# Nanobody contacts on the exonuclease VII small subunit

The binder covers a helical face of the target: a strip of apolar side chains, with acidic residues along its edges and a few polar ones near one end. The target is the exodeoxyribonuclease 7 small subunit from Chloroflexota, part of an enzyme that degrades single-stranded DNA. Structures and binding effects on this page are all computed predictions, not measurements.

Target sequence: MNDNSKMNLESLSFEQAMQELEQIVTQLENGEQTLQETLAYYQRGQTLVQYCLRLLEQAELTIRTVNDEKP

Starting nanobody sequence: QVQLVESGGGSVQAGGSLRLSCAASGTTSSIATMGWFRQAPGKEREGVAALRTILGRTYYADSVKGRFTVSLDNAKNTVYLQMNSLKPEDTALYYCAAGRRFTTRLLNPDKYDYWGQGTQVTVSA

The two are predicted to dock like this:
């Protein structure tokens, strides 16, 4: 069993990451958190955004390969 | 890095419309926000409209709500600003910007890492 307790995102699906990111955005925009919670949400939000962007980049490369094989 | 190229600026009569385009190229895979800013003579650069690239949420300055629409074509890495019901007060140099950081202050120019050269919009009375 791998030790993933240190905030490893790689087990999250794109949909799970999007859901968590949307919740973070909503909470931050409502403005009711402590400073410590706010800082944690910003850090997590940045991590999730970059993770989602990496997953989309990988999907785009896969779609391009399929399209190139179907001229 | 990231290069941003604006187009679509010009002169128009009050009440008219313009559509600005901003094409992003280079290492665009880490861009979290894209937005439009403007600067009129003698004024500070101000945020006009912005969006989150992942969630698609859009944000507008109060002065343009209901008149301007920002949108993103992910396949082309291009952001648009549709400007309707233009007023002389909208006259400014319009800049496209892109940022890598997650933020709640999408209309704050300090949150952006890459900037275009700007395109002039002039609205005559």

Numbering runs sequentially along each chain shown. In the starting model, CDR2 lies over the apolar strip. Binder I54 sits against target M18, L21, C52 and L53, and binder L55 against M18, L21, E22 and V25. Binder R52, R57 and Y59 reach the acidic edge at E22 and E29. From CDR3, binder F102 fills a groove between L21, V25, L28, Y42 and V49, while T104 meets L28 and Y42. Each design below changes the working design, the best so far, and replaces it only if predicted to bind better.

## CDR3 position 102 and CDR2 position 55

Looked at R101→L with F102→W. Predicted call: strongly reduces binding, so the starting sequence remains the working design. Binder R101 only grazes target Q46, but F102 is central, packing among apolar residues while its backbone hydrogen-bonds to Q46. With both mutations the model finds no convincing placement for the binder. Tryptophan is bulkier than phenylalanine and may crowd the groove, though the pair leaves the two effects unseparated.

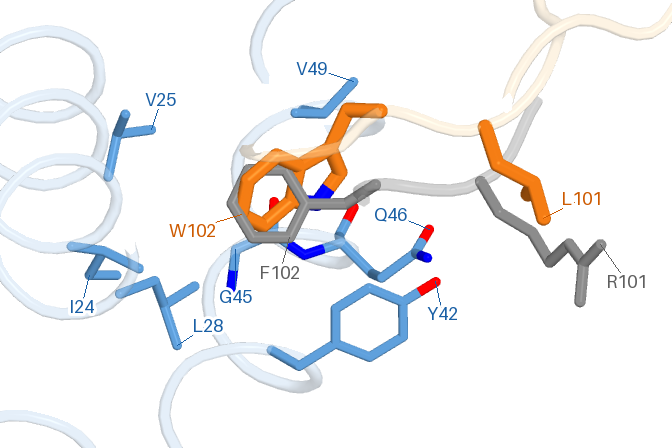
Close-up of F102→W and R101→L, with the old side chains gray, the new ones orange and target residues including V25, L28, Y42 and Q46 blue. These views use one predicted model apiece and draw its polar contacts as dashes; the text counts only contacts that most of the models share.

Following S29→Y, L55→Y, R57→Y and F102→R, this binder is predicted to bind the target much less tightly, and it is set aside. S29 has only a light touch on target L53 and E57. L55 packs on the apolar strip, R57 forms salt bridges with E22 and E29, and F102 fills its groove. None of these contacts survives in a trustworthy pose. A charged arginine probably suits the apolar groove poorly, but four mutations together cannot show which matters most.

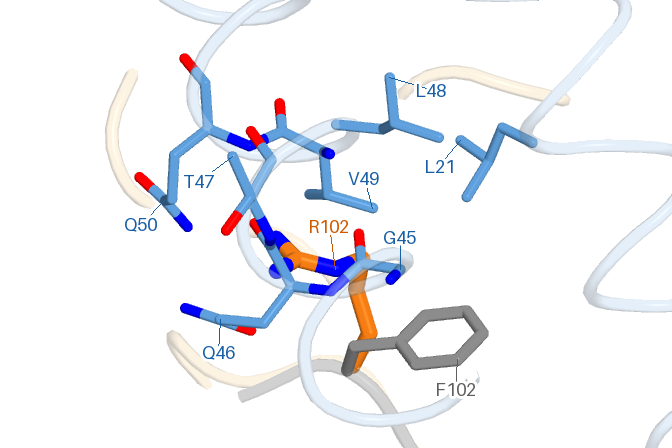
Close-up of F102→R, laid onto the earlier design's pose, near target L21, G45, Q46 and V49.

Tried L55→E; binding to the target drops sharply, per model, and the working design is unchanged. Binder L55 starts out against target M18, L21, E22 and V25, and the glutamate version has no reliable pose. This is a single mutation, so the loss belongs to it. The likely reason is that a charged side chain is a poor match for a mostly apolar patch.

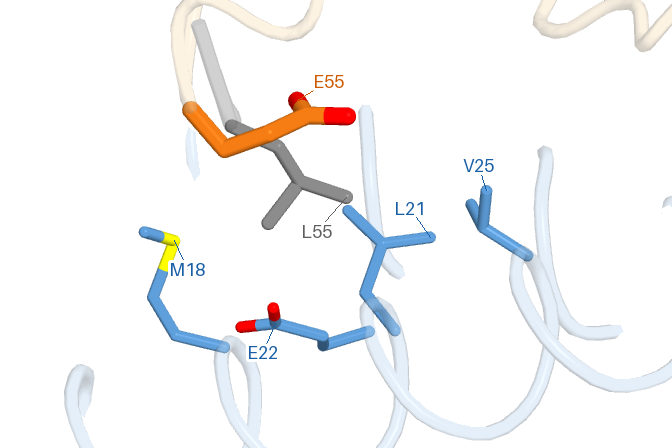
Close-up of L55→E, laid onto the earlier design's pose, beside target M18, L21, E22 and V25.

The sequence containing L55→R binds the target far more loosely, by prediction, and is not kept. The same four target residues lose their leucine partner, and again the model cannot settle the complex. Arginine carries the opposite charge to glutamate and could in principle pair with E22, yet it fares badly too. That points to charge itself, of either sign, as the probable problem here.

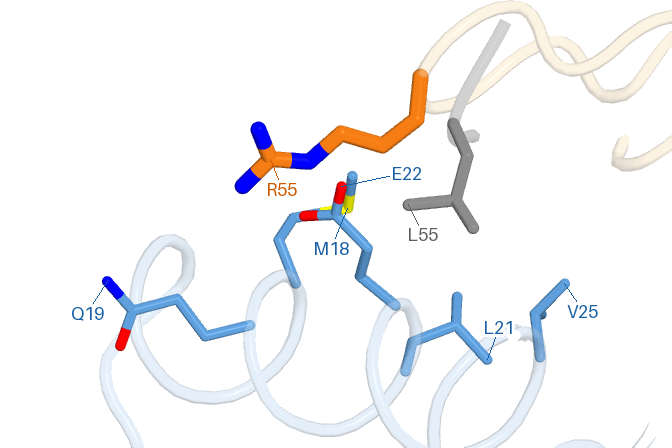
Close-up of L55→R beside target M18, L21, E22 and V25.

## Around target Q46

Looked at R101→M. Predicted call: enhances binding, and this becomes the working design. Binder R101 makes only slight contact with target Q46, whereas M101 packs against it. Methionine is long and uncharged, which may let it lie more comfortably along this neighbour. The mutation stands alone, so the predicted gain is its own.

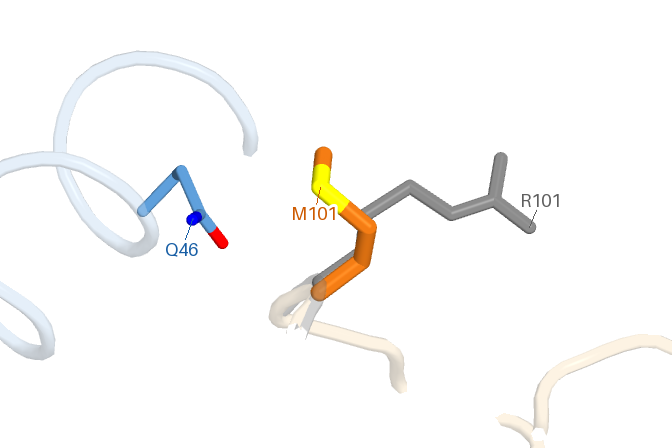
Close-up of R101→M beside target Q46.

Following L55→R, Y59→K, M101→H and F102→Y, this binder is expected to bind the target much less tightly, so M101 and its companions stay. The changes touch L55 on the apolar strip, Y59 at target E29, M101 on Q46 and F102 in its groove, and the model offers no dependable pose for any of them. Arginine at 55 is already costly alone in the starting design, so it may be enough to explain the loss. The other three remain untested by this design.

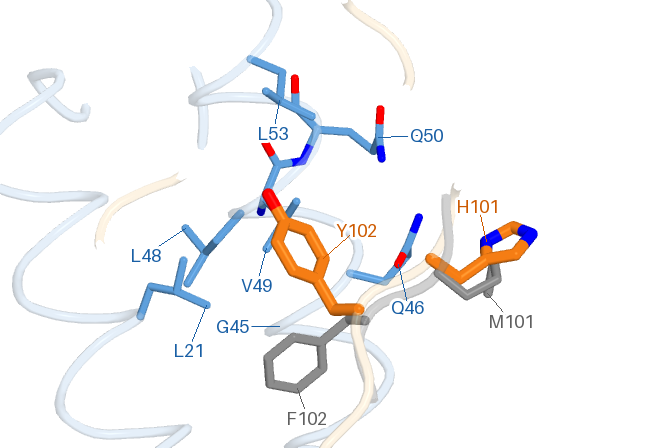
Close-up of F102→Y and M101→H, laid onto the earlier design's pose, near target L21, G45, Q46 and V49.

## The acidic edge and the CDR3 groove

Tried Y59→L; binding to the target drops, per model, and Y59 is retained. The tyrosine packs on target E29 and hydrogen-bonds to it; the leucine has no steady target contact. Leucine cannot form that hydrogen bond, which probably accounts for part of the loss. The neighbourhood shifts too: binder R52 loses its salt bridge with E29, and L55 and R57 stop packing on V25, while F102 gains V49.

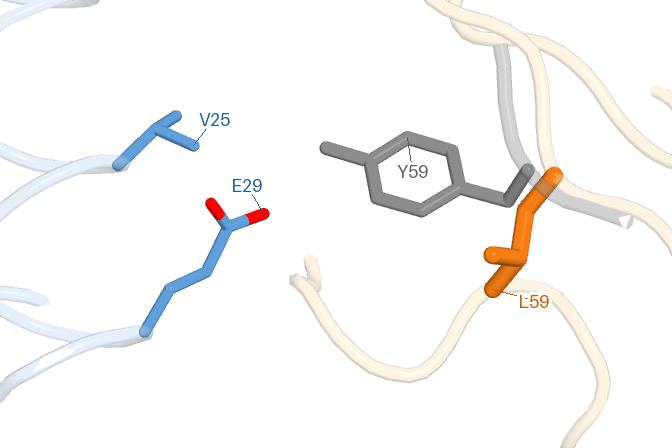
Close-up of Y59→L near target V25 and E29.

The sequence containing R52→P and F102→I binds the target far more loosely, by prediction, and goes no further. In the working design, binder R52 packs on target V25 and pairs with E29, while F102 holds the groove and its backbone bonds to Q46. The mutated pair yields no believable pose. Proline restricts the backbone and may disturb the CDR2 loop, but the share owed to isoleucine is unknown.

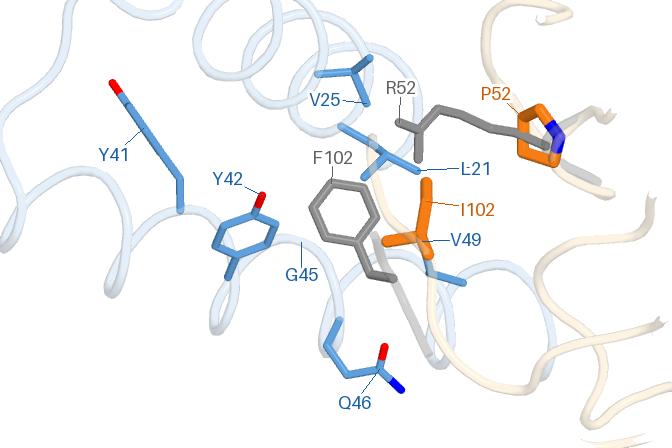
Close-up of F102→I and R52→P, laid onto the earlier design's pose, near target L21, V25, Y42 and Q46.

Looked at T104→Y. Predicted call: strongly reduces binding, leaving the working design as it was. Binder T104 packs on target L28 and Y42 and hydrogen-bonds to Y42. Y104 keeps both packing contacts and adds E29, but loses the hydrogen bond. Elsewhere F102 gains V49, while R52 loses its E29 salt bridge, I54 loses L21 and L55 loses V25. The larger side chain may push its neighbours out of place, though these contacts do not fully explain so big a drop.

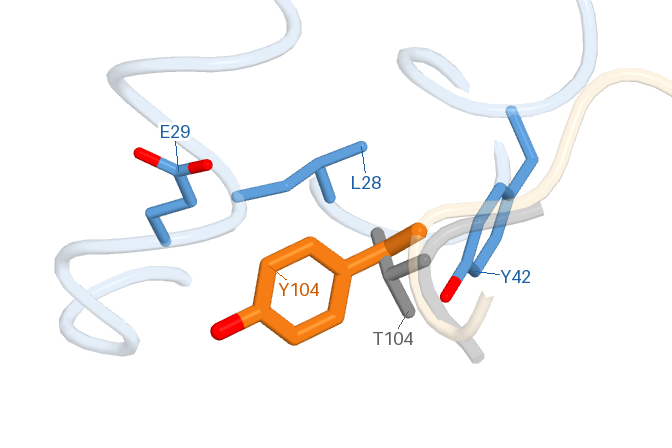
Close-up of T104→Y beside target L28, E29 and Y42.

## The CDR2 tip and its neighbours

Following I54→F, this binder is predicted to bind the target much less tightly, and I54 stays. The isoleucine packs on target M18, L21, C52 and L53; with phenylalanine, the model gives no settled pose. Both side chains are apolar, so size is the likelier obstacle: the aromatic ring may simply be too big for this spot.

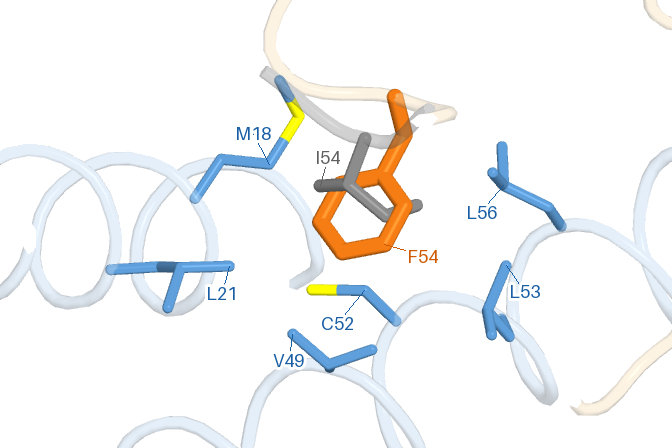
Close-up of I54→F near target M18, L21, C52 and L53.

Tried T53→K with T104→V; binding to the target rises, per model, and the pair enters the working design. Binder T53 barely meets target L53, while K53 packs on it. V104 gives up the contact and hydrogen bond with Y42, keeps L28 and gains E29. F102 also picks up V49. Against that, R52 loses its salt bridge with E29, I54 loses M18 and L55 loses V25. Lysine's longer chain may help it reach L53, but the contacts alone do not settle why the balance is favorable, or which mutation contributes more.

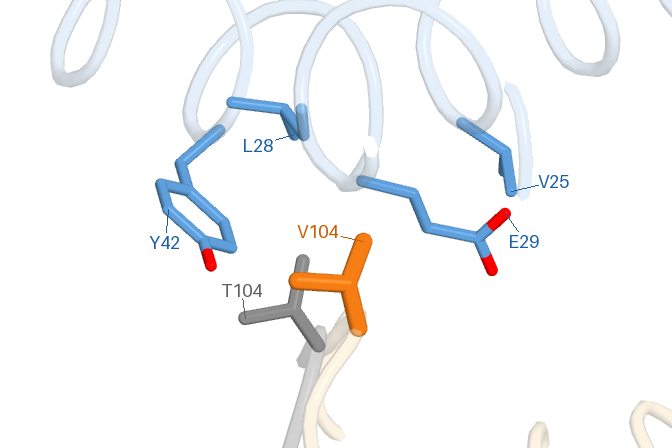
Close-up of T104→V near target V25, L28, E29 and Y42.

The sequence containing S30→N, R52→N, Y59→S and F102→W binds the target more loosely, by prediction, and is dropped. Position 30 keeps its backbone hydrogen bond to target Q50, and W102 retains most of the groove and the backbone bond to Q46. However, N52 no longer holds V25, and S59 no longer holds E29. Both replacements are shorter, which may explain those two losses. Binder K53 also leaves L53, and some contacts gained by I54, R57 and M101 do not make up the difference. The four effects cannot be separated.

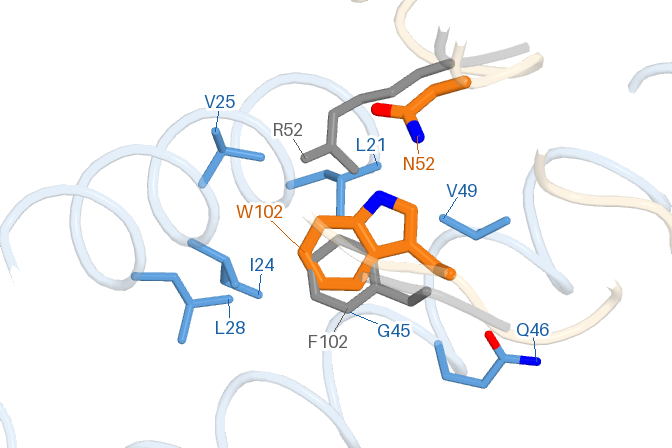
Close-up of F102→W and R52→N near target L21, V25, L28 and Q46.

## CDR1 and the centre of CDR2

Looked at A32→H. Predicted call: strongly reduces binding, so the alanine remains. Binder A32 lightly touches target V49 and L53, and histidine there leaves the model without a credible pose. Histidine is larger and more polar, a likely poor fit beside two apolar residues. Though the original contact is slight, this lone mutation carries the whole predicted loss.

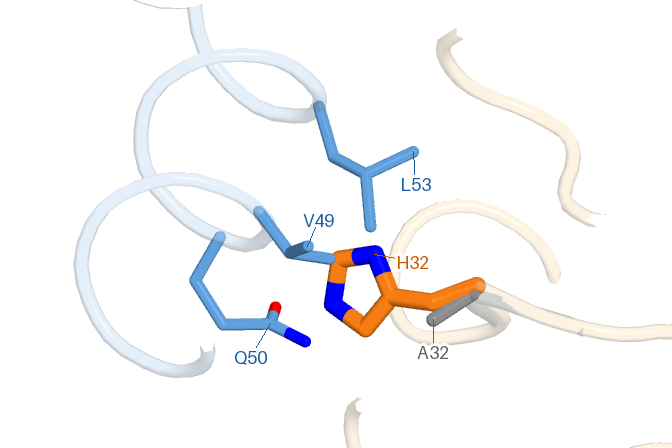
Close-up of A32→H, laid onto the earlier design's pose, near target V49, Q50 and L53.

Following R52→E, I54→A, M101→K and T103→V, this binder is expected to bind the target much less tightly, and none of the four is adopted. Beforehand, binder R52 packs on target V25 and I54 on L21, C52 and L53; M101 and T103 only brush Q46 and Y42. Afterwards no pose is reliable. Alanine offers less apolar surface than isoleucine, which may weaken the centre, but the design does not isolate that effect.

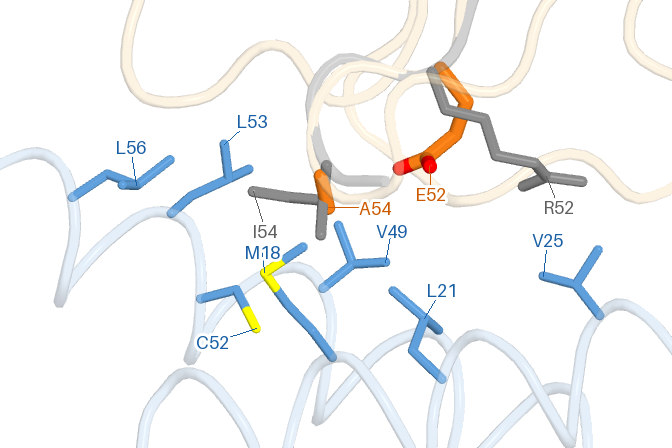
Close-up of I54→A and R52→E, laid onto the earlier design's pose, near target M18, L21, V25 and L53.

Tried S30→T, I54→L, L55→M and R57→E; binding to the target drops sharply, per model, and the working design holds. Binder S30 uses its backbone to bond to target Q50, I54 and L55 cover the apolar strip, and R57 forms salt bridges with E22 and E29. The model cannot place the mutated set convincingly. Glutamate at 57 would put like charges together, a plausible cause of trouble. The milder swaps at 30, 54 and 55 cannot be judged from this combination.

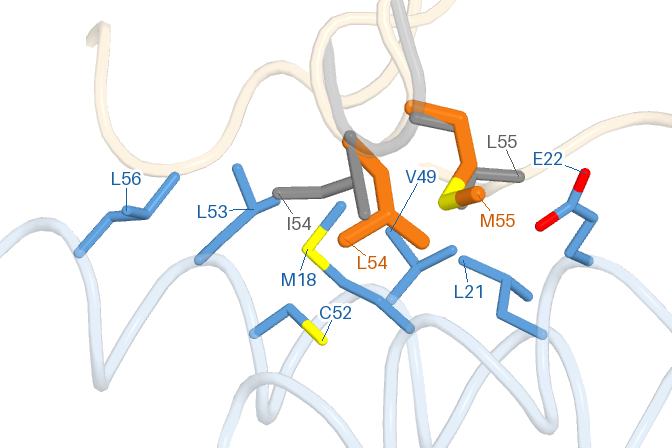
Close-up of I54→L and L55→M, laid onto the earlier design's pose, near target M18, L21, E22 and C52.

## Positions 52, 54 and 102 together

The sequence containing R52→L and F102→L binds the target with about unchanged tightness, by prediction, so the working design is not replaced. Binder L52 still packs on target V25. L102 covers less than phenylalanine, keeping Y42, G45 and V49 along with the backbone bond to Q46. Leucine is smaller, which fits the narrower contact. I54 regains M18, and L55 and R57 regain V25, while I54 loses L21, R57 loses its E22 salt bridge and R100 loses its backbone bond to Q50. These gains and losses may roughly cancel.

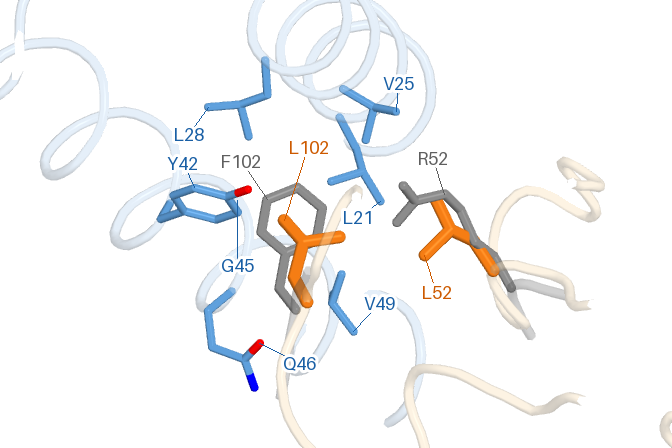
Close-up of F102→L and R52→L near target V25, L28, Y42 and Q46.

Looked at I31→L, R52→L, I54→V and F102→L. Predicted call: enhances binding, and all four mutations join the working design. L31 still only brushes target L53. L52 and L102 make the same contacts as in the previous design. V54 packs on M18 as well as L21, C52 and L53, and binder L55 and R57 regain V25 while Y59 packs on E29 again. Valine is slightly smaller than isoleucine and may sit more easily at the centre, but I31→L and I54→V arrive together, so neither earns the credit alone.

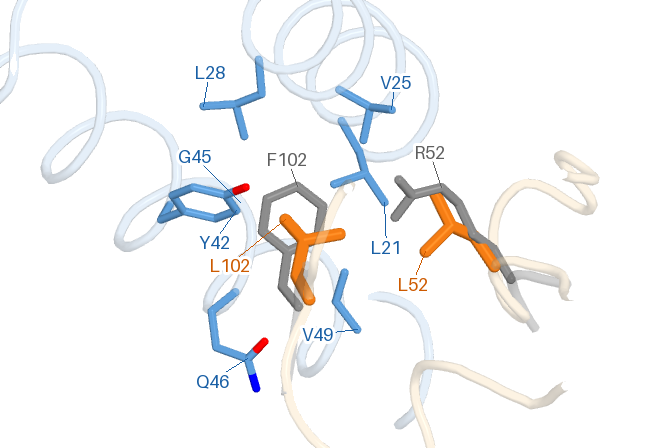
Close-up of F102→L and R52→L, from the design that also carries I31→L and I54→V, near target V25, L28, Y42 and Q46.

Following S29→R, L52→F, V54→I and L55→W, this binder is predicted to bind the target much less tightly, and the working design stands. Binder S29 packs on and hydrogen-bonds to target E57, L52 packs on V25, V54 covers the strip's centre and L55 meets L21, E22 and V25. No trustworthy pose remains afterwards. The bulkier aromatic rings at 52 and 55 may overfill the surface. Isoleucine at 54 serves in earlier working designs, so it is not unworkable in itself.

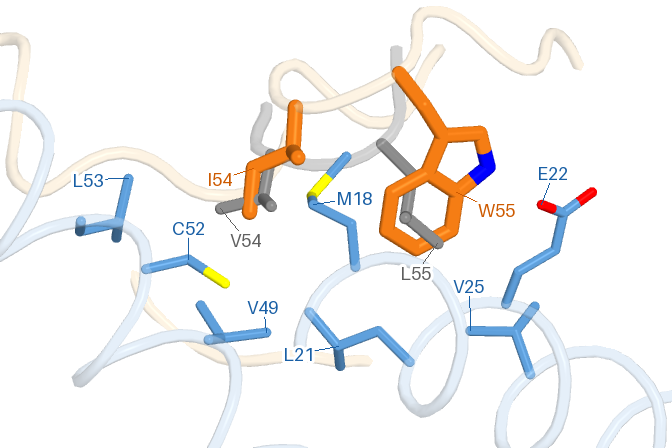
Close-up of V54→I and L55→W near target M18, L21, E22 and V25.

The best design overall is therefore the one carrying I31→L, R52→L, T53→K, I54→V, R101→M, F102→L and T104→V. It is predicted to bind far better than the start, through an interface modelled with moderate confidence.

Final nanobody sequence: QVQLVESGGGSVQAGGSLRLSCAASGTTSSLATMGWFRQAPGKEREGVAALLKVLGRTYYADSVKGRFTVSLDNAKNTVYLQMNSLKPEDTALYYCAAGRMLTVRLLNPDKYDYWGQGTQVTVSA

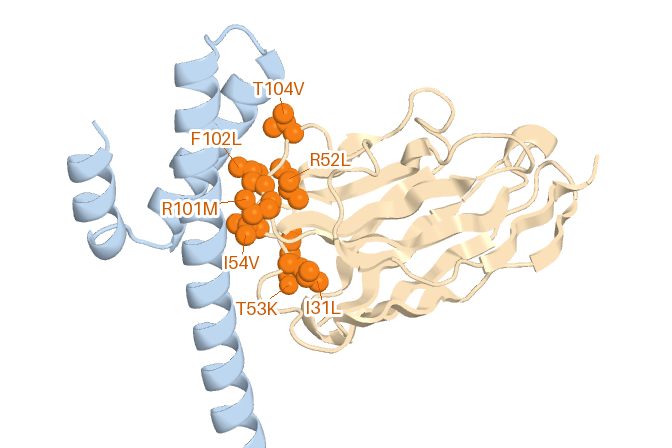
The whole final complex, with the target pale blue, the binder pale orange and the side chains that differ from the start shown as orange spheres.

## What this target wants from a binder

The predictions favor a compact apolar centre in CDR2. Binder position 55 wants leucine against target L21, E22 and V25: either charge is costly there, and no combination replacing it does well. Position 54 favors valine or isoleucine over M18, L21, C52 and L53, and phenylalanine is too much. Position 52 can trade arginine for leucine on V25, at least alongside F102→L.

At the acidic edge, keep binder R57 near target E29 and Y59 in contact with it. Losing the tyrosine is costly on its own; the case for the arginine rests on combinations.

In CDR3, methionine at 101 suits target Q46. Position 102 accepts phenylalanine, or leucine in the right company, with its backbone bonded to Q46. Tryptophan, tyrosine, isoleucine and arginine appear only in weaker combinations, so their individual costs stay open. Position 104 takes threonine or valine but not tyrosine. Lysine at 53 looks useful beside L53, though it is tested only with T104→V.

In CDR1, keep position 32 small. Across the interface, the predictions favor modest apolar side chains over the strip and advise against charge or excess bulk at its centre.